The target was a bacterial YdhG-like domain-containing protein: MNANPDSVVEQVFTSYPVGIREPLLELRALIIEVAAATEGVGPLTETLKWGQPSYLTEQSKSGTTVRIDQFDEGHVAVLVNCQTTLIETARIAFPDLTYSKSRAIVLPTSDELPRDELGLFIAMALTYKLRK

The starting nanobody, numbered sequentially like the target: QVQLQESGGGLVQAGGSLRLSCTASGRTSDIKYEGWFRQAPGKDREFVAAINVIRSYTDNAGSVKGRFTISRDNAKNTVYLQMNSLKPEDTAVYYCAALIDPLIDSRNDFEYWGQGTQVTVSS

Computed backbone of the complex, before any changes:
Amino acid sequence: MNANPDSVVEQVFTSYPVGIREPLLELRALIIEVAAATEGVGPLTETLKWGQPSYLTEQSKSGTTVRIDQFDEGHVAVLVNCQTTLIETARIAFPDLTYSKSRAIVLPTSDELPRDELGLFIAMALTYKLRK
Amino acid sequence: QVQLQESGGGLVQAGGSLRLSCTASGRTSDIKYEGWFRQAPGKDREFVAAINVIRSYTDNAGSVKGRFTISRDNAKNTVYLQMNSLKPEDTAVYYCAALIDPLIDSRNDFEYWGQGTQVTVSS
């Protein structure tokens, strides 16, 4: 029964509505790009947590897991563990972004993604344990 | 608001099987996650299994992996827990739980709970 993790993750992306899938694929690409550009991060592991595409620094152990998912019909989200300080830090650094609780940046699919802010946030998440 | 009603509990001999059902009513189209938890006397409530309703992704606690299966009938708004190879240690009140928030982080995020159904496994 256990499917190939890559195959299962691709099935999840296919299951999203097109207007949601495209921004999520853009977020996926940004996460991979930031990982490659950020010293100490190394290769990511892509898997599912709670049915959500998830990006782990399993080999380097440099950071905390980054997840992405649909928030609602018109929004996607970037999620981190609520016990980290990442959302608290992001609220100070990027006060114009929208957040949910201490776990998510919430992004409208009607707008272009704020790639500069997200890239910095993702880099912070992927190096979270290097700074602690 | 979401209401949950469990059924299917009872007394079973070790090695036997039971199937629990949980039917949801109210804002059922908003449900994003459903799960099963259990609580034995004198112990904390513990996670058993969960399903991401939209993605049909399931996860099980290690202690029940290979023995319990969560599934959902979306037309009936009903989630099931198939429990096989039951052990006396599985004796507990089993609770159905639901979450309408897409941003789940942990097992502690479930908001709506049923009243529970007793499962007793005799040796």
């Amino acid at each position: 029964m256990n499917a190939n993790p890559d195959s299962v993750v691709e099935q999840v992306f296919t299951s999203y509505p097109v207007g949601i899938r495209e921004p999520l694929l853009e977020l996926r690409a940004l996460i991979i790009e930031v990982a490659a550009a950020t010293e100490g991060v190394g290769p990511l592991t892509e898997t599912l947590k709670w049915g959500q595409p998830s990006y782990l620094t399993e080999q380097s152990k440099s950071g905390t897991t980054v997840r992405i998912d649909q928030f609602d019909e018109g929004h996607v989200a970037v999620l981190v563990n609520c016990q980290t300080t990442l959302i608290e830090t992001a609220r100070i650094a990027f006060p114009d972004l929208t957040y949910s609780k201490s776990r998510a940046i919430v992004l409208p699919t009607s707008d272009e993604l704020p790639r500069d802010e997200l890239g910095l946030f993702i880099a912070m998440a992927l190096t979270y344990k290097l700074r602690k | 608001q979401v209401q949950l009603q469990e059924s299917g509990g009872g007394l079973v001999q070790a090695g036997g099987s039971l199937r629990l059902s949980c039917t949801a009513s109210g804002r059922t189209s908003d449900i994003k996650y459903e799960g099963w938890f259990r609580q034995a006397p004198g112990k904390d409530r513990e996670f058993v299994a969960a399903i991401n309703v939209i993605r049909s992704y399931t996860d099980n606690a290690g202690s029940v992996k290979g023995r319990f299966t969560i599934s959902r009938d979306n037309a009936k708004n009903t989630v099931y827990l198939q429990m096989n190879s039951l052990k006396p240690e599985d004796t507990a009140v089993y609770y159905c739980a639901a979450l309408i928030d897409p941003l789940i982080d942990s097992r502690n995020d479930f908001e709506y709970w049923g009243q529970g159904t007793q499962v007793t496994v005799s040796s």

Every structure and binding effect described here came from a computational model, not from measurement.

The first step, S106T + D109G in the binder's CDR3, ranked far lower than the starting design. S106 had only grazed target W50, while D109 had formed a salt bridge with target R103. Glycine cannot supply that charge, which may have mattered, but the variant could not be placed reliably on the target.

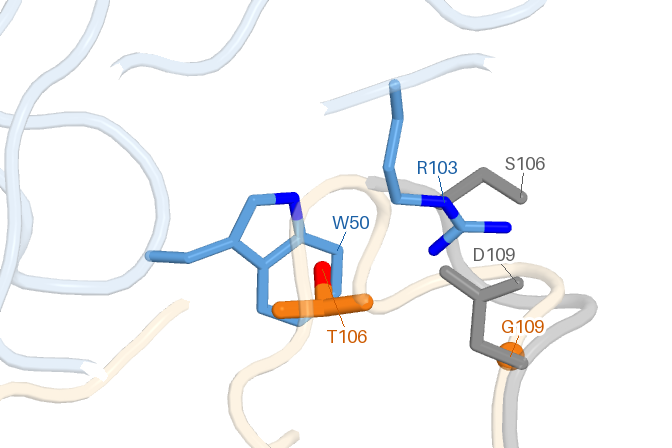
S106T + D109G overlaid on the baseline pose near target W50 and R103, with old side chains in gray, new ones in orange and target residues in blue. Only one of the repeated predictions is pictured each time, with dashes for its possible hydrogen bonds; the description keeps to bonds found in a majority of the models.

L103->I + S106->N was expected to hurt binding. In CDR3, L103 had nestled against target F71, L79 and A104, with a backbone hydrogen bond to target R103. Isoleucine still touched F71, L79 and R103 but lost A104 and the bond, and binder P102 lost its backbone bond to target Q52. Branching closer to the backbone may have fitted this spot poorly. N106, like serine, only brushed target W50.

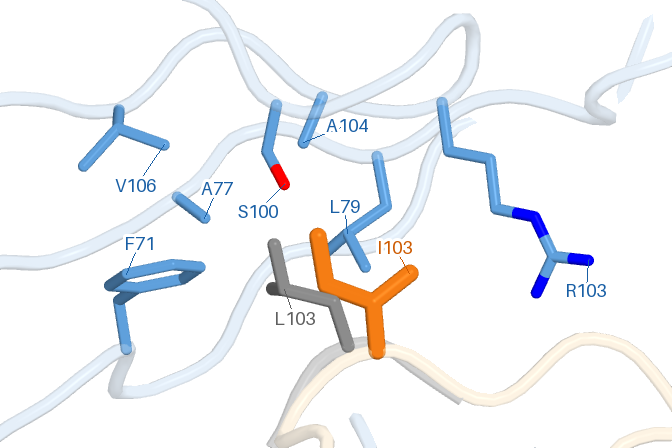
L103->I among target F71, L79, R103 and A104.

R55->Q + P102->I also ranked below the baseline. In CDR2, R55 had hydrogen-bonded to target S15 and Q70 and leaned on Y16; the shorter glutamine made only glancing contacts. I102 kept proline's contacts with target Q52 and F71, although binder L103 slipped away from F71 and A104. Polar contacts gained by binder Y33 and D105 apparently did not compensate.

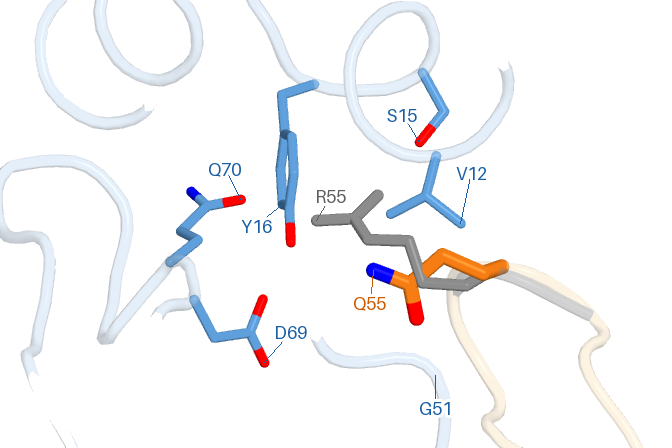
R55->Q beside target S15, Y16 and Q70.

R55->I + P102->M was computed to be strongly unfavorable. I55 lay against target V12, Y16 and G51 but could not make arginine's hydrogen bonds. M102 kept proline's contacts and extended to target D69 and Q70, while binder D105 lost its bond to the backbone of target C82. The added packing seems to have been a poor trade for these polar contacts.

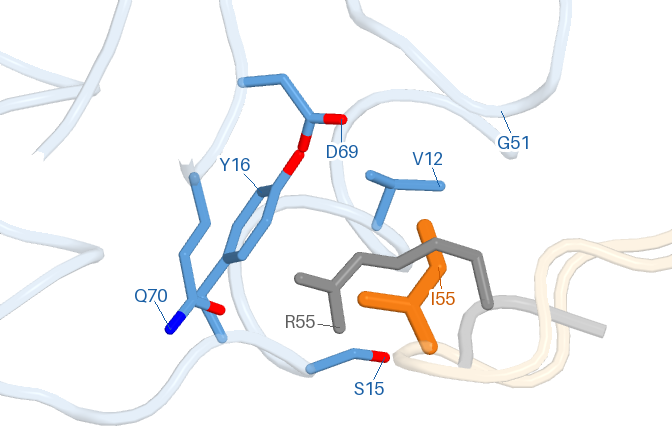
R55->I near target V12, S15, Y16, G51 and Q70.

The CDR3 pair D101->K + D105->N was predicted to destabilize the complex. Binder D101 had formed a salt bridge with target K101, so lysine put like charges side by side. N105 gave up the salt bridge to target R67 and the bond to C82, making backbone-mediated bonds to R67 and V80 instead. Binder Y33, R55 and P102 also lost hydrogen bonds. This basic part of the target probably prefers acidic partners.

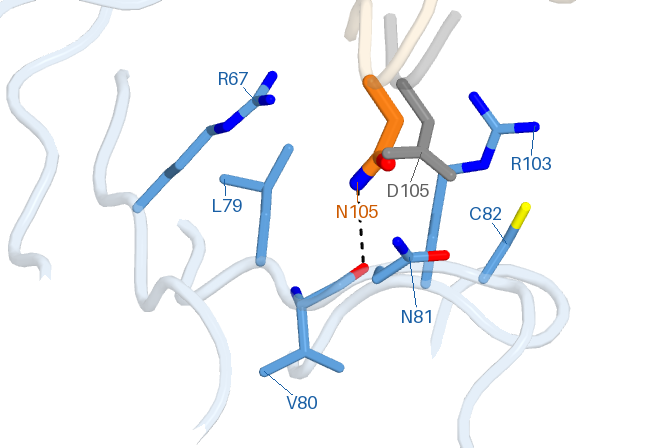
D105->N beside target R67, V80 and C82.

R55->N + L103->Y + R107->K ranked worse. N55 bonded to the backbone of target G51 in place of arginine's contacts, and K107 in CDR3 rested on target W50 as arginine had. The bulkier Y103 left target F71 and A104 and reached R67, V80 and N81. It may have disturbed the loop, since binder D105 lost its bond to target C82 and D101 replaced D109 as the partner of target R103.

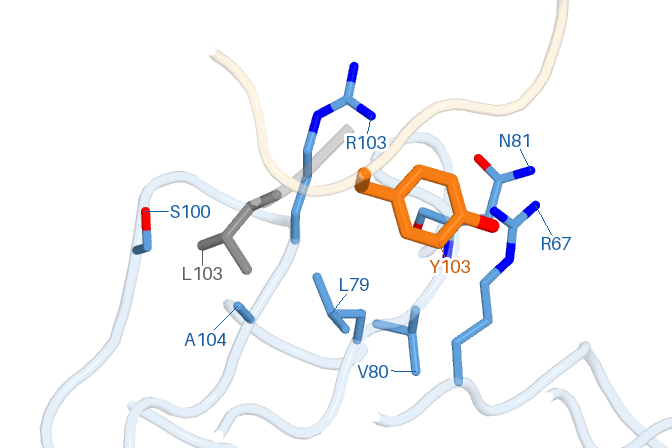
L103->Y among target R67, L79, V80, N81 and R103.

P102->G + L103->V + D105->G was computed to be unfavorable. G102 lost the bond to target Q52 and hardly reached F71, and V103 kept only target F71 and L79. G105 made a backbone bond to target R67 but no salt bridge. Smaller side chains and a more flexible CDR3 probably loosened the fit, and binder Y33, N52 and R55 lost their original hydrogen bonds too.

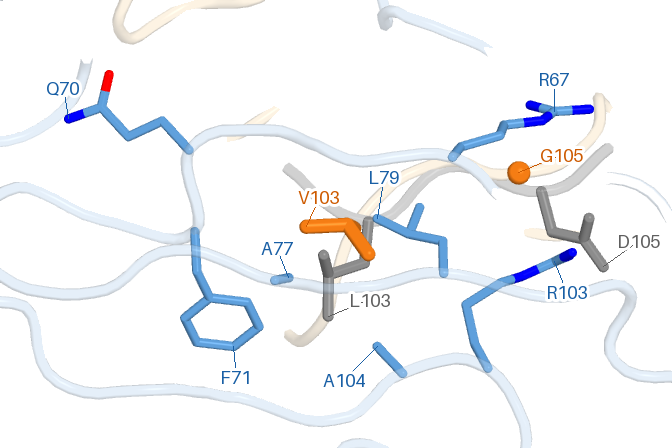
L103->V + D105->G near target R67, F71, L79 and A104.

A50->Y + I104->D was expected to hurt substantially. In CDR2, A50 had lightly touched target W50, while I104 in CDR3 had lain against that ring and made a backbone bond to target R67. The model found no dependable arrangement for the variant. Crowding by tyrosine or a charge against the tryptophan could each explain that.

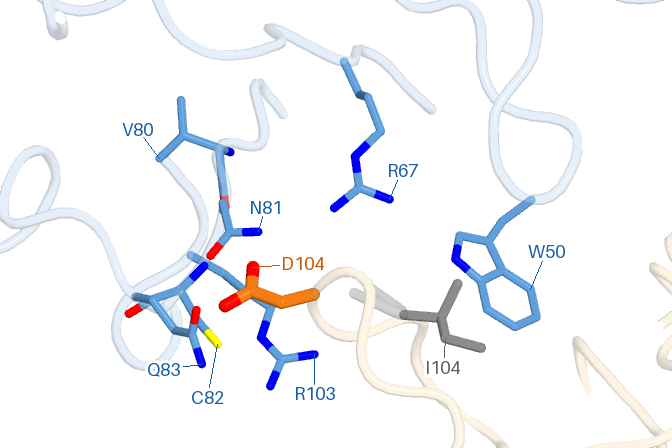
I104->D overlaid on the baseline pose near target W50 and R67.

Y33->H + R55->S + D105->I ranked much lower. H33 in CDR1 lost tyrosine's hydrogen bond to target Q52 and only skimmed W50, and S55 scarcely reached target S15. I105 touched target L79 and R103 and made backbone bonds to W50 and R67, but lost the salt bridge. Hydrophobic bulk was probably a poor substitute for an acid among arginines, though the other edits also removed contacts.

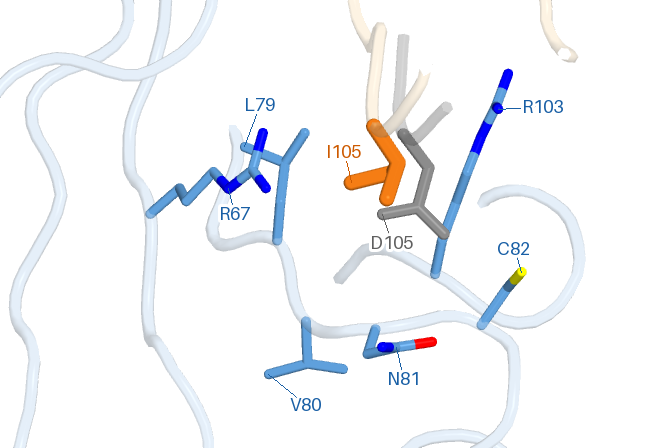
D105->I among target R67, L79, C82 and R103.

Y33->E + D105->R was predicted to destabilize the complex severely. Binder Y33 had bonded to target Q52 and D105 had paired with target R67; the variant's own placement was too uncertain to read. Repulsion is a plausible cause, as the edits would bring an arginine toward target R67 and an acid toward target D69.

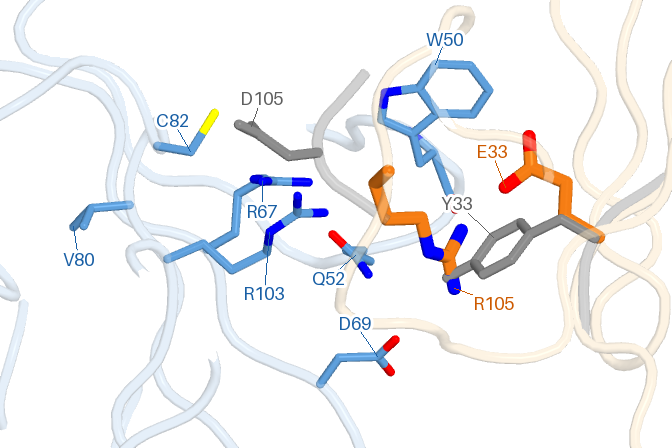
D105->R + Y33->E overlaid on the baseline pose near target Q52, R67, D69 and R103.

P102->V + R107->H ranked higher and became the baseline. V102 preserved the backbone bond to target Q52 and the contact with F71, and H107 took over arginine's place on target W50. Binder D105 gained a salt bridge to target R103 and a contact with N81, while L103 lost target A104. Removing proline's constraint or arginine's charge may have let CDR3 settle better against the basic surface, but neither edit was tested alone.

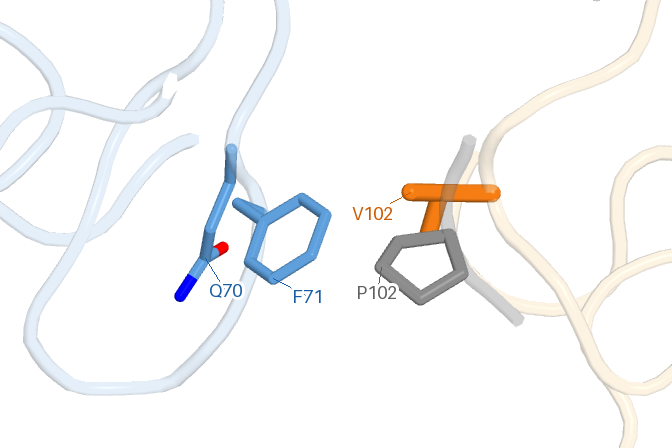
P102->V beside target Q70 and F71.

N52->G + R55->F + V102->A ranked far worse than this new baseline. In CDR2, G52 lost asparagine's bond to the backbone of target W50. F55 touched target Y16 and D69 but could not replace arginine's hydrogen bonding, and A102 kept its bond to target Q52 without reaching F71. Binder Y57 also left target L48, suggesting that CDR2 had lost much of its hold.

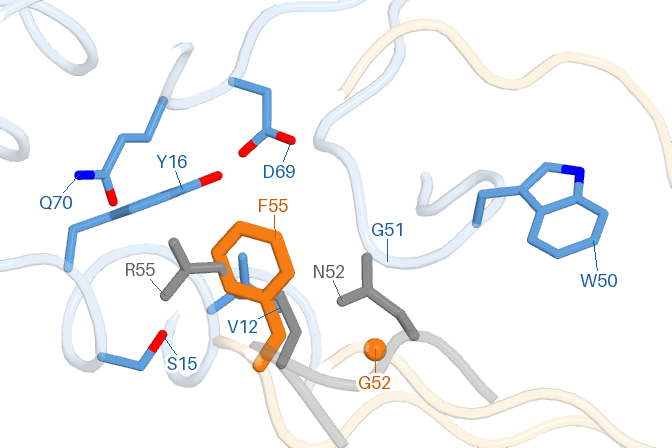
R55->F + N52->G near target S15, Y16, W50 and D69.

S29->D + V102->P + H107->Y was expected to hurt. Position 29 in CDR1 had no lasting target contact either way, and Y107 lay on target W50 as histidine had. The restored proline touched target F71 but lacked the bond to Q52. Binder L103 regained target A104 while D105 lost its bridge to target R103, reversing the earlier exchange and hinting that the bridge was worth more.

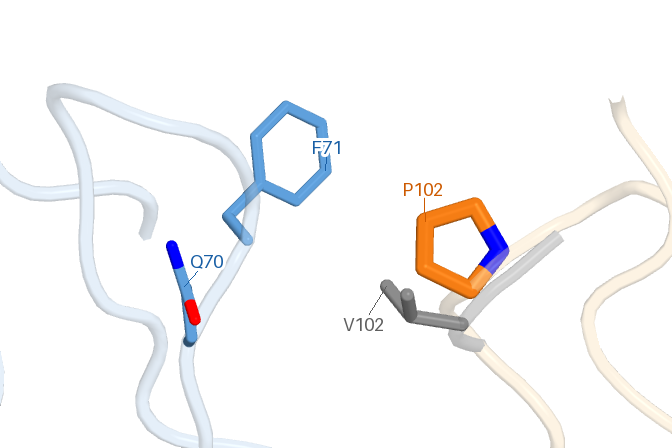
V102->P beside target Q70 and F71.

Y33->F + E34->D + I54->P was computed to be strongly favorable, and all three edits were carried forward. F33 kept tyrosine's contact with target W50 but dropped the bond to Q52. Neither position 34 in CDR1 nor 54 in CDR2 touched the target consistently, before or after. Binder R55 lost its bond to target Q70 but gained V12, and Y57 reached target V8. Proline may have shaped CDR2 to meet this helix, although the contacts do not fully explain so large a gain.

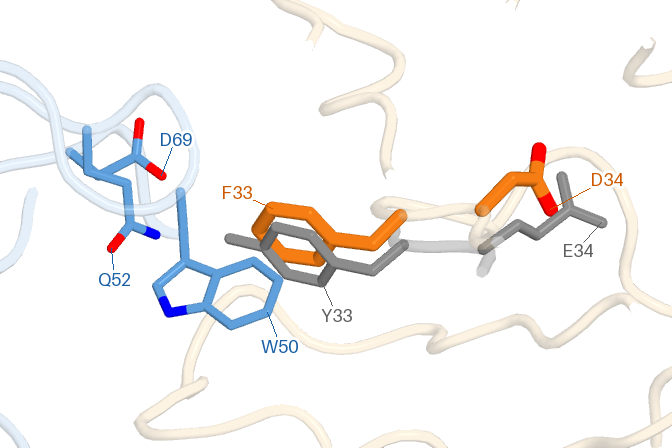
Y33->F + E34->D near target W50, Q52 and D69.

L103->H + D105->E ranked below the updated baseline. H103 kept the backbone bond to target R103 and the contact with L79, but traded target F71 and K101 for S100 and A104. E105 still paired with target R67 and bonded to N81, yet lost the R103 bridge and the C82 bond. Aspartate's length may matter as well as its charge, and a polar ring may suit leucine's hydrophobic site less well.

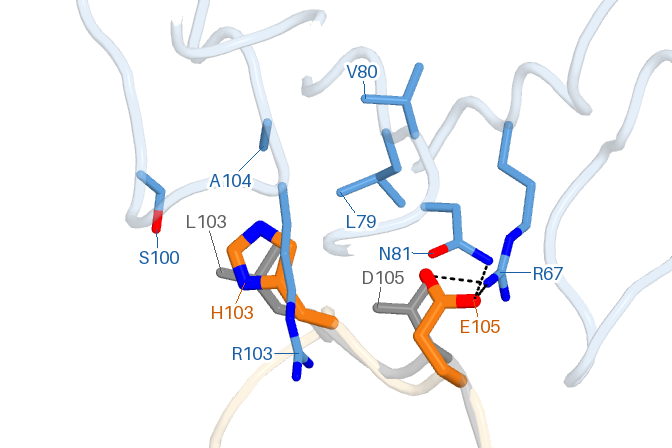
L103->H + D105->E among target R67, L79, N81, R103 and A104.

R55->D + S106->I + D109->E was predicted to be highly destabilizing. Binder R55 had engaged target V12, S15 and Y16, S106 had grazed target W50, and D109 had paired with target R103. No credible binding geometry emerged, so the cause is uncertain. Aspartate was probably too short to replace arginine along the helix, and the other edits may have strained CDR3.

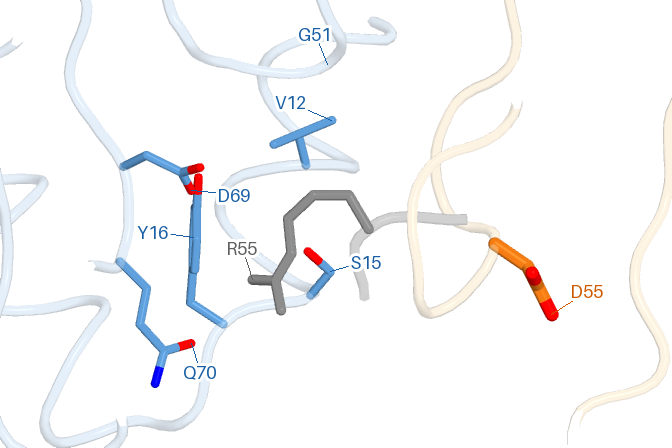
R55->D overlaid on the baseline pose near target V12, S15 and Y16.

The best design carried Y33->F + E34->D + I54->P + P102->V + R107->H and ranked far above the start, with a confidently predicted interface: QVQLQESGGGLVQAGGSLRLSCTASGRTSDIKFDGWFRQAPGKDREFVAAINVPRSYTDNAGSVKGRFTISRDNAKNTVYLQMNSLKPEDTAVYYCAALIDVLIDSHNDFEYWGQGTQVTVSS

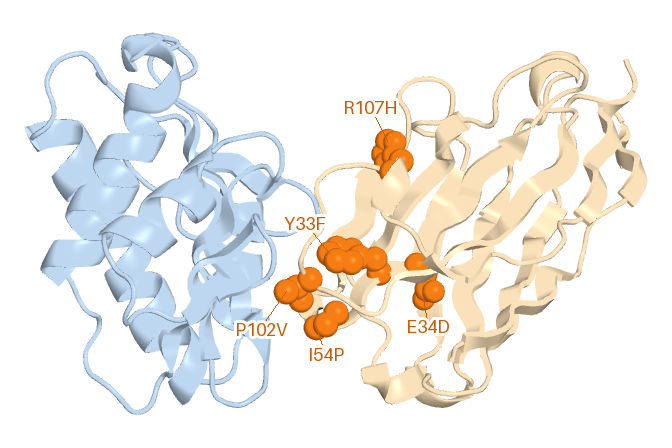
The whole final complex, with the target in pale blue, the binder in pale orange and side chains that differ from the start as orange spheres.

The predictions favored a binder that surrounded target W50 with aromatic and hydrophobic side chains, here F33, Y57, I104, H107 and F110, while N52 bonded to its backbone. Target F71 and L79 were best served by leucine at binder position 103, with valine at 102 touching F71 and keeping a backbone bond to Q52. The target's basic residues called for aspartates: binder D101 for K101, D105 for R67 and R103, and D109 for R103. Along the target's helix, the favored design placed R55 against V12 and S15 and nearby Y16, and Y57 against V8. It also combined phenylalanine at 33 with aspartate at 34 and proline at 54, the latter two outside the contact surface.

Every variant that replaced binder R55, L103 or D105, or altered S106, ranked lower, as did those that put a positive charge at 101 or an acid at 104. Since edits always came in groups, these are patterns and not isolated effects. The predictions argued against trading salt bridges for bulk, putting glycines at contact positions, or assuming that similar side chains, such as isoleucine for leucine or glutamate for aspartate, were interchangeable.